# Side chains at the interface of a toxin minibinder

The starting design was an 85-residue helical minibinder that laid its first and third helices, along with a loop, against a largely helical patch of a Prevotella toxin.

Target sequence: MNKDVLEHIEDTVRDIMPLDARILLFGSRARGDARPDSDWDILIILNKNKRTVQDINDYACPLMELGYSIGEEINPIVYTKTEWDNRRFTSLHEFVEREAIEICH

Starting binder sequence: SLLRRYQRAREALKRALRRRRDAHRRAAASSGGPSSSEKEAIASALEEVEAKLAVFQRLYEALGGGDDNPLISWAKRLSRRVRAQ

This is the structural model for those sequences.
Amino acid sequence: MNKDVLEHIEDTVRDIMPLDARILLFGSRARGDARPDSDWDILIILNKNKRTVQDINDYACPLMELGYSIGEEINPIVYTKTEWDNRRFTSLHEFVEREAIEICH
Amino acid sequence: SLLRRYQRAREALKRALRRRRDAHRRAAASSGGPSSSEKEAIASALEEVEAKLAVFQRLYEALGGGDDNPLISWAKRLSRRVRAQ
Repeated sequence: MNKDVLEHIEDTVRDIMPLDARILLFGSRARGDARPDSDWDILIILNKNKRTVQDINDYACPLMELGYSIGEEINPIVYTKTEWDNRRFTSLHEFVEREAIEICH
Repeated sequence: SLLRRYQRAREALKRALRRRRDAHRRAAASSGGPSSSEKEAIASALEEVEAKLAVFQRLYEALGGGDDNPLISWAKRLSRRVRAQ
């Protein structure tokens, strides 16, 4: 795993994320089979019922900005806990449950 | 299919964003500041981002998407920020 990029992501998460949110790295960067040009897939699960546009601006956009500034492709996805629980039978949910690495903050 | 066109438009937007970033980095690395050619390349790259964003947003909306797409939201904010400078 690229420690410099992961440290940048961790710093941003620490700066901006609610303490009760779950932040998960998944995909090839979490599995350990990433190529150098592989994306950084980040799932953000907010402890609330309803997602708003402000949540995208507050929690996803700063990670997009980070990726742009450091030359990495960072792909945030924002769900509420309610939305994530409603998706528990999807392929994405299965992949995250199997391979995701939680980013502590 | 609509989904395949969406995916291609998404990748085109991401590629345009990378091109803009690279043009901006090359200009920032120039001794004595960016040349007029480098300034023009940065401006052209932003126009390309805006064109690809418009296409991607229309396809996302056609698939039933709203204002919840992080790439669309961020790219719009980038364009507004650069235009305001």

Binder P70, L71 and W74 in helix 3 covered a surface including target I56, A60, M64 and Y68, while L17, R20 and R21 in helix 1 also met target Y68. Binder K14, R18, D68 and R81 formed salt bridges with target D39, E73, R51 and E65, respectively.

All structures and binding effects here are computed, and only experiments could confirm them. Each mutant was built on and compared with the template, meaning the best design up to that point.

## Charged and nonpolar contacts

The first mutant combined R18F in helix 1 with R81P in helix 3, and its predicted binding was far weaker. Binder F18 lay against target G71 and E73 but could not keep arginine's salt bridge to E73. P81 lost the bridge to target E65, and proline also tends to disrupt helices. Either replacement could have been responsible.

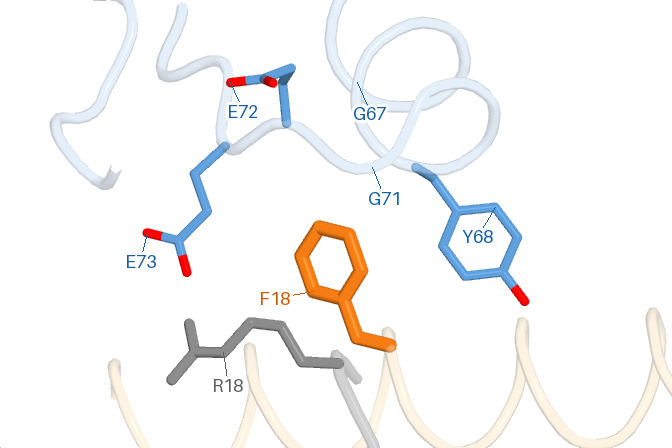
R18F near target Y68, G71 and E73, with the old side chain gray, the new one orange and target residues blue. Here and below, any dashes link polar atoms that lie close in one sampled model; some don't hold up in repeat predictions, and the text doesn't count them.

L17F, in helix 1, ranked lower. Both leucine and phenylalanine rested against target Y68, so the contacts did not explain the drop.

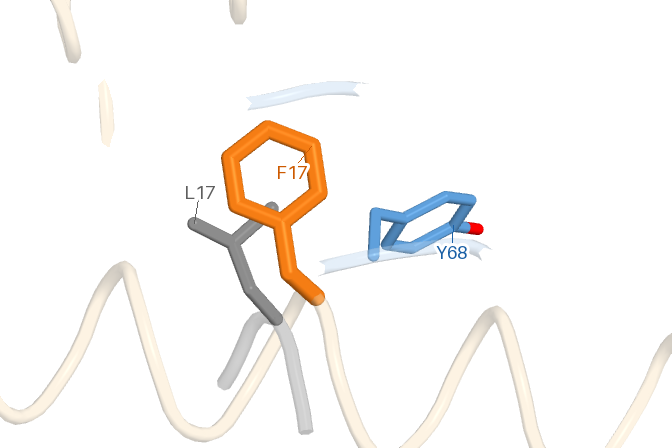
L17F beside target Y68.

With L71F in helix 3, the design was less likely to bind, by the model. Target M64 remained the partner. The rigid ring may have fitted the methionine less comfortably than leucine did.

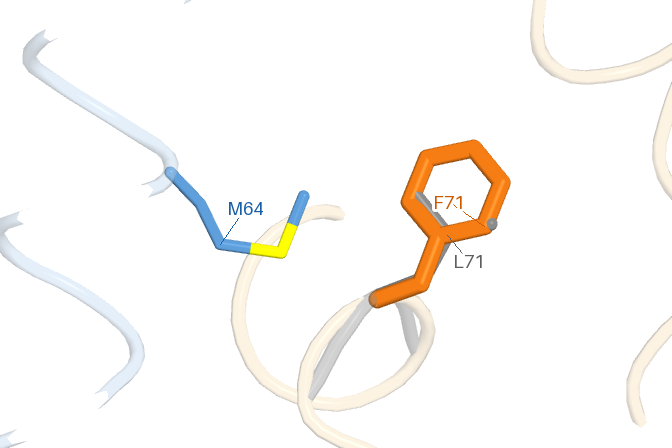
L71F beside target M64.

R81E was expected to hurt binding greatly. The binder's arginine had paired with target E65, whereas glutamate found no lasting partner. Reversing the charge probably traded attraction for repulsion, and a new hydrogen bond from binder R77 to the backbone of target N57 did not compensate.

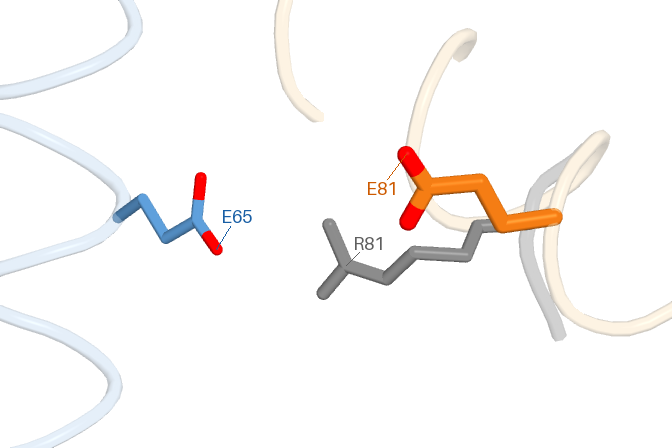
R81E near target E65.

The loop replacement D68E left predicted binding about the same. Glutamate preserved the salt bridge to target R51 and also reached target I56. Either acid apparently served, and the template kept aspartate.

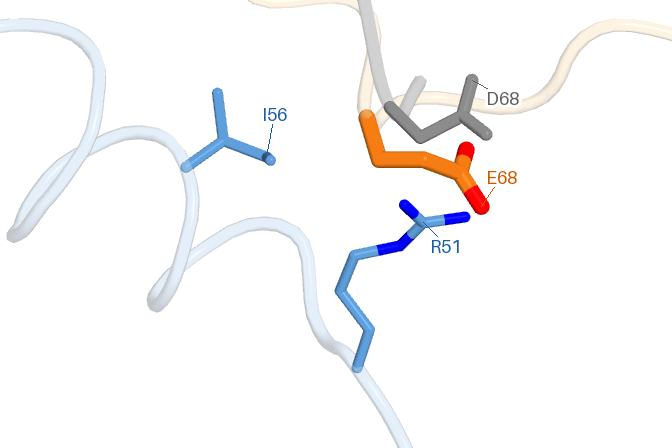
D68E with target R51 and I56.

R18L ranked far lower. The model could not place this binder reliably, so its contacts were unknown. Leucine cannot form the salt bridge that binder R18 made with target E73, which suggested that the positive charge mattered.

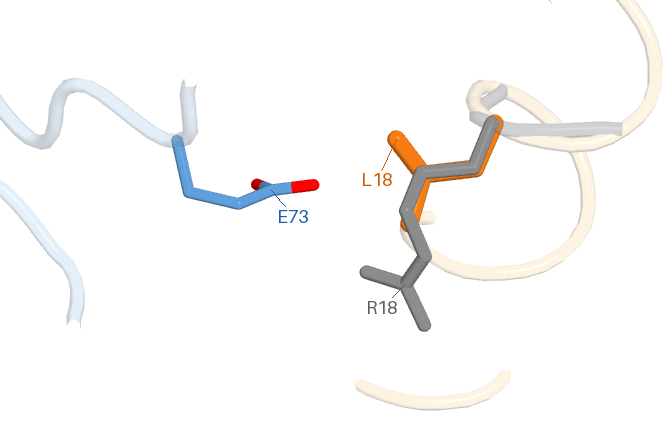
R18L near target E73, with the mutant laid onto the template's pose.

## The surface from target V53 to Y68

Predicted binding was stronger when R20Q in helix 1 was paired with S73Q in helix 3. Binder position 20 gave up its hydrogen bond to target Y68 and only grazed that residue. At binder position 73, serine had scarcely reached target I56, N57 and C61, while the longer glutamine settled against V53 and I56. Better packing was a plausible cause, but neither replacement was tested alone. This mutant became the template.

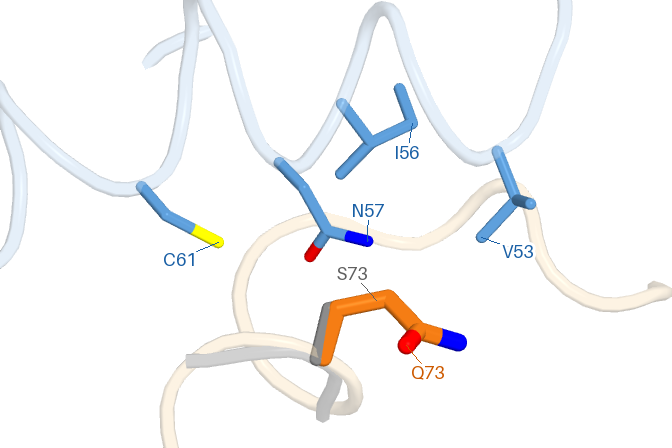
S73Q among target V53, I56, N57 and C61.

W74F, in helix 3, ranked higher and was carried forward too. Phenylalanine kept tryptophan's contacts with target M64, E65 and Y68, but lost the contact with C61 and the hydrogen bond to E65. Meanwhile, binder Q20 gained a backbone hydrogen bond to target Y68, and binder R21 bonded to the backbone of target G71 and E72. The smaller ring may have let the helices settle differently, although binder L71 left target M64.

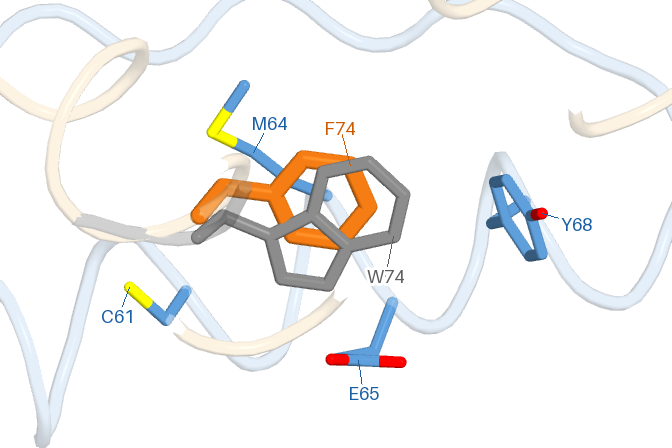
W74F among target C61, M64, E65 and Y68.

In the loop, D67W made little difference to the ranking. Aspartate had touched target V53, and tryptophan spread across R51, T52, V53 and I56. Elsewhere, binder K14 lost a salt bridge to target E73 and binder Q20 left target Y68, perhaps offsetting the broader coverage.

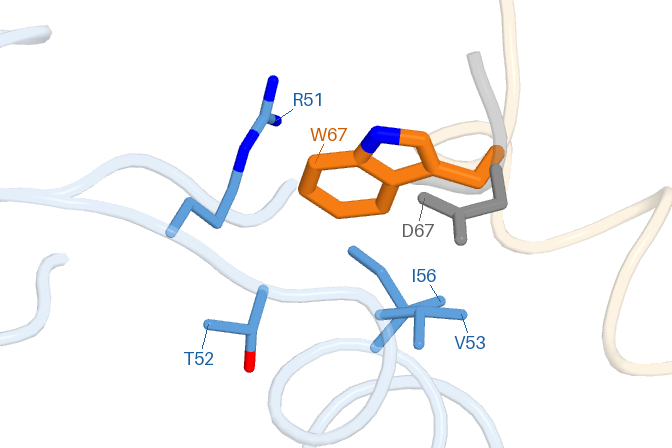
D67W with target R51, T52, V53 and I56.

D67V was also expected to be roughly neutral. Valine met target V53 just as aspartate had, suggesting that this contact needed no charge. The template retained D67.

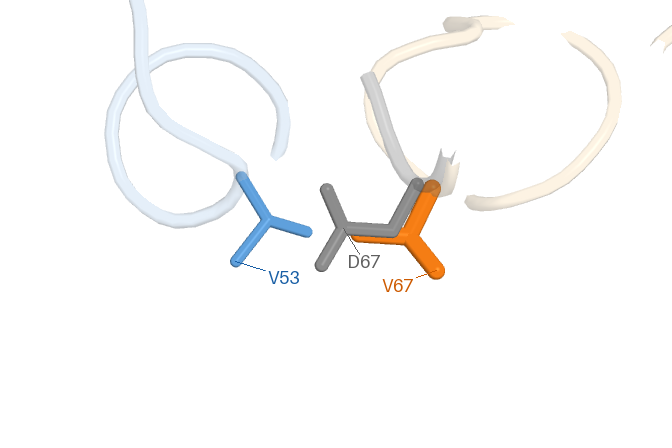
D67V beside target V53.

F74Y made the design far less likely to bind, by the model. Tyrosine kept the contacts with target M64, E65 and Y68 and restored a hydrogen bond to E65, but binder Q20 lost target Y68 and binder R21 lost its bond to target G71. Both rings that donated a hydrogen bond to E65 had now ranked below phenylalanine. Accommodating that bond may have cost more than it returned.

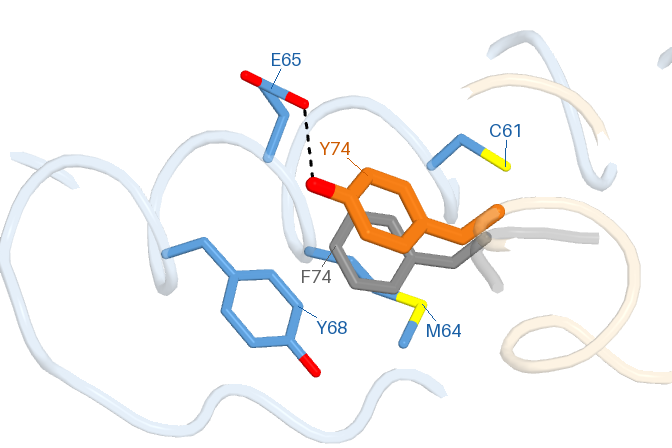
F74Y among target C61, M64, E65 and Y68.

Q20L was expected to help, and it entered the template. Leucine only brushed target Y68, where glutamine had made close contact and a backbone hydrogen bond. Binder H24 now hydrogen-bonded to target Y68 and binder L71 returned to target M64, while binder R21 lost its bonds to target G71 and E72. The benefit was probably indirect, possibly involving leucine's preference for helices.

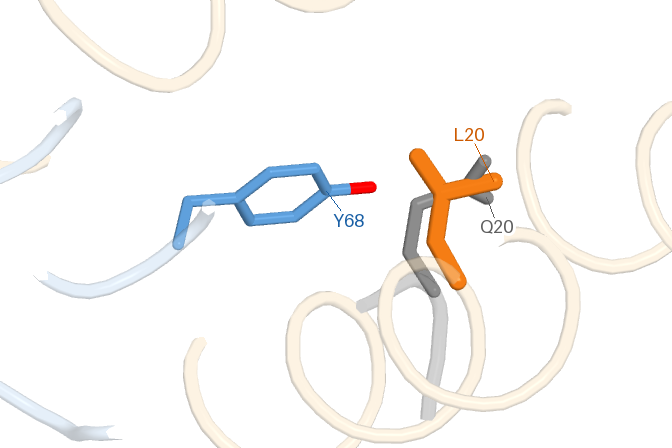
Q20L beside target Y68.

## Helix 1 and its neighbours

A9S, early in helix 1, ranked about level with the template and was not kept. Neither alanine nor serine had a lasting contact with the target, consistent with a position outside the interface.

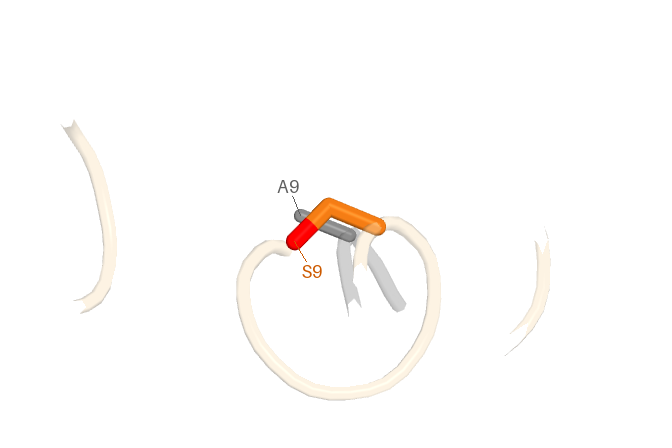
A9S, with no target residue close enough to be drawn.

Combining R21N in helix 1 with D68Y in the loop gave weaker predicted binding. The shorter asparagine still touched target Y68 but lost the backbone hydrogen bond to it and the contact with target G71. The binder's new tyrosine covered target R51, T52, V53 and I56 and bonded to the R51 backbone, but gave up the salt bridge. The two effects could not be separated.

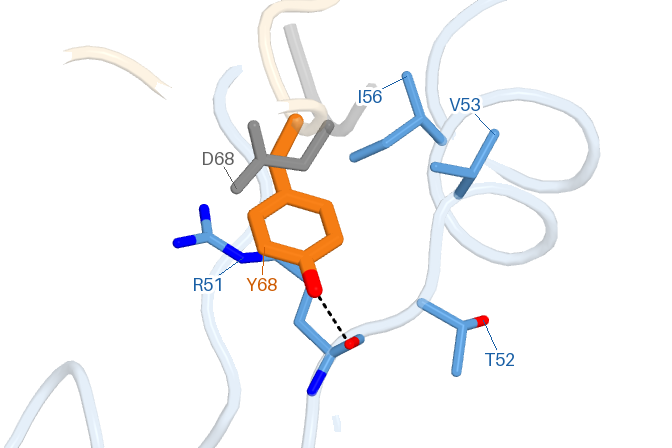
D68Y with target R51, T52, V53 and I56.

R21Q together with L78K, in helix 3, also ranked lower. Binder Q21 kept only a packing contact with target Y68. At binder position 78, leucine's contact with that tyrosine gave way to a salt bridge between lysine and target E65. Both mutants lacking R21 had also lost the hydrogen bond from binder H24 to target Y68, though each carried a second replacement that might explain its decline.

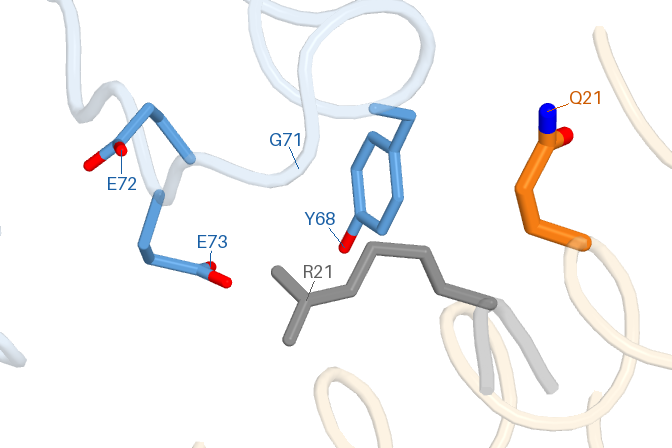
R21Q near target Y68, G71, E72 and E73.

The pair R25Y in helix 1 and L71I in helix 3 was expected to hurt. Binder R25 had only skimmed target S69, I70 and G71, whereas tyrosine lay against I70 and G71 and hydrogen-bonded to the target backbone from Y68 to G71. Binder I71 still met target M64. The contacts did not account for the loss, although isoleucine's branching near the backbone suits helices less well than leucine's shape.

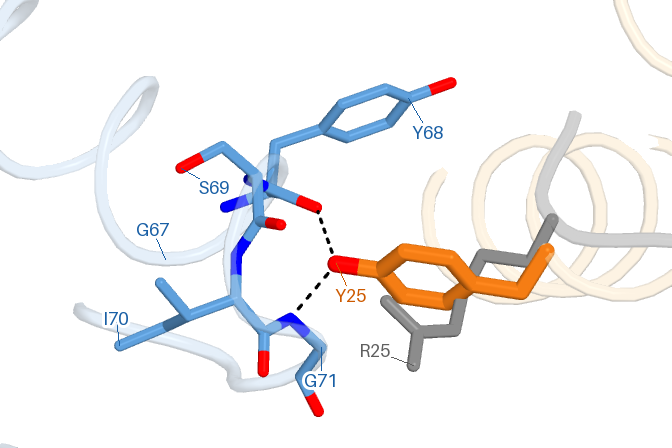
R25Y beside the target stretch from G67 to G71.

## Helix 3 near target C61

Predicted binding was essentially unchanged by R77Q, so the template stood. Glutamine kept arginine's contact with target C61 and added a hydrogen bond to target N57. A positive charge seemed unnecessary here.

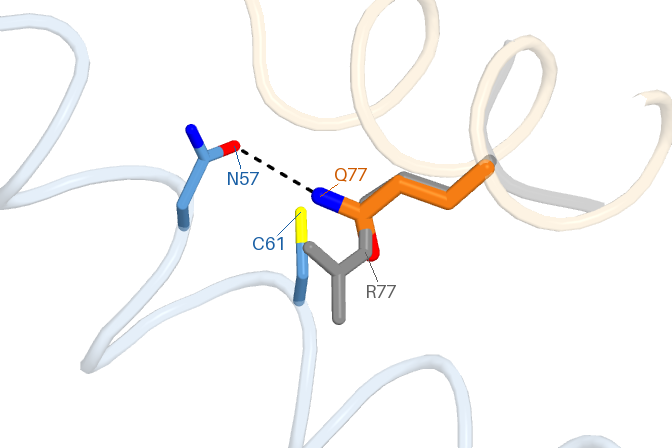
R77Q with target N57 and C61.

R77K with L78A ranked far lower. Lysine preserved the contact with target C61, but alanine was too short to reach target Y68 as leucine had. Since binder position 77 had tolerated glutamine, L78A was the likelier cause, though it was never tested alone.

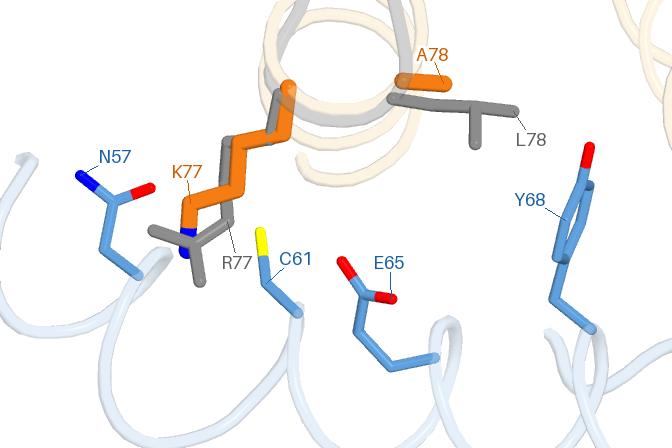
R77K and L78A near target N57, C61, E65 and Y68.

## What this target asks of a binder

The best design was the template carrying L20, Q73 and F74. It ranked far higher than the start, and its interface was predicted with confidence.

Final binder sequence: SLLRRYQRAREALKRALRRLRDAHRRAAASSGGPSSSEKEAIASALEEVEAKLAVFQRLYEALGGGDDNPLIQFAKRLSRRVRAQ

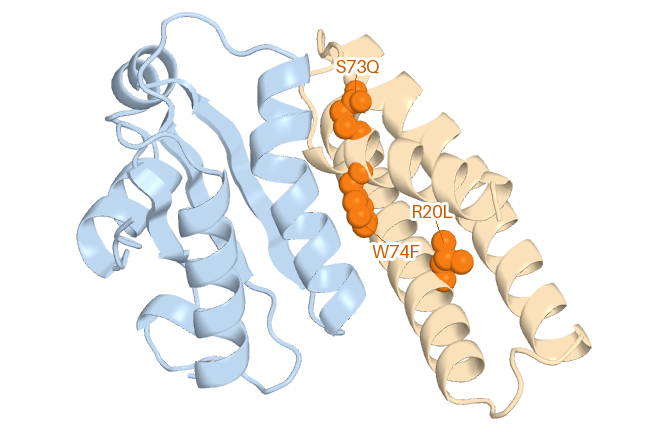
The final complex, with the target pale blue, the binder pale orange and side chains that differ from the start shown as orange spheres.

The predictions favored a nonpolar centre on helix 3, with binder P70 against target I56 and A60, L71 against target M64, F74 across target M64, E65 and Y68, and L78 against target Y68. Binder Q73 extended this surface to target V53 and I56. On helix 1, leucine was preferred at positions 17 and 20, while R21 and H24 supplied hydrogen bonds to target Y68.

Around that centre, the model favored complementary charges, most clearly binder R18 facing target E73 and binder R81 facing target E65. Binder K14 paired with target D39 and E73, and either acid at binder position 68 suited target R51. Binder positions 9, 67 and 77 tolerated the single replacements tried.

The predictions argued against removing the charge at binder position 18, reversing it at 81, placing phenylalanine at 17 or 71, or putting a hydrogen-bonding ring at 74. Less directly, they discouraged shortening binder R21 or L78. Added contacts and hydrogen bonds were not enough in themselves to strengthen predicted binding.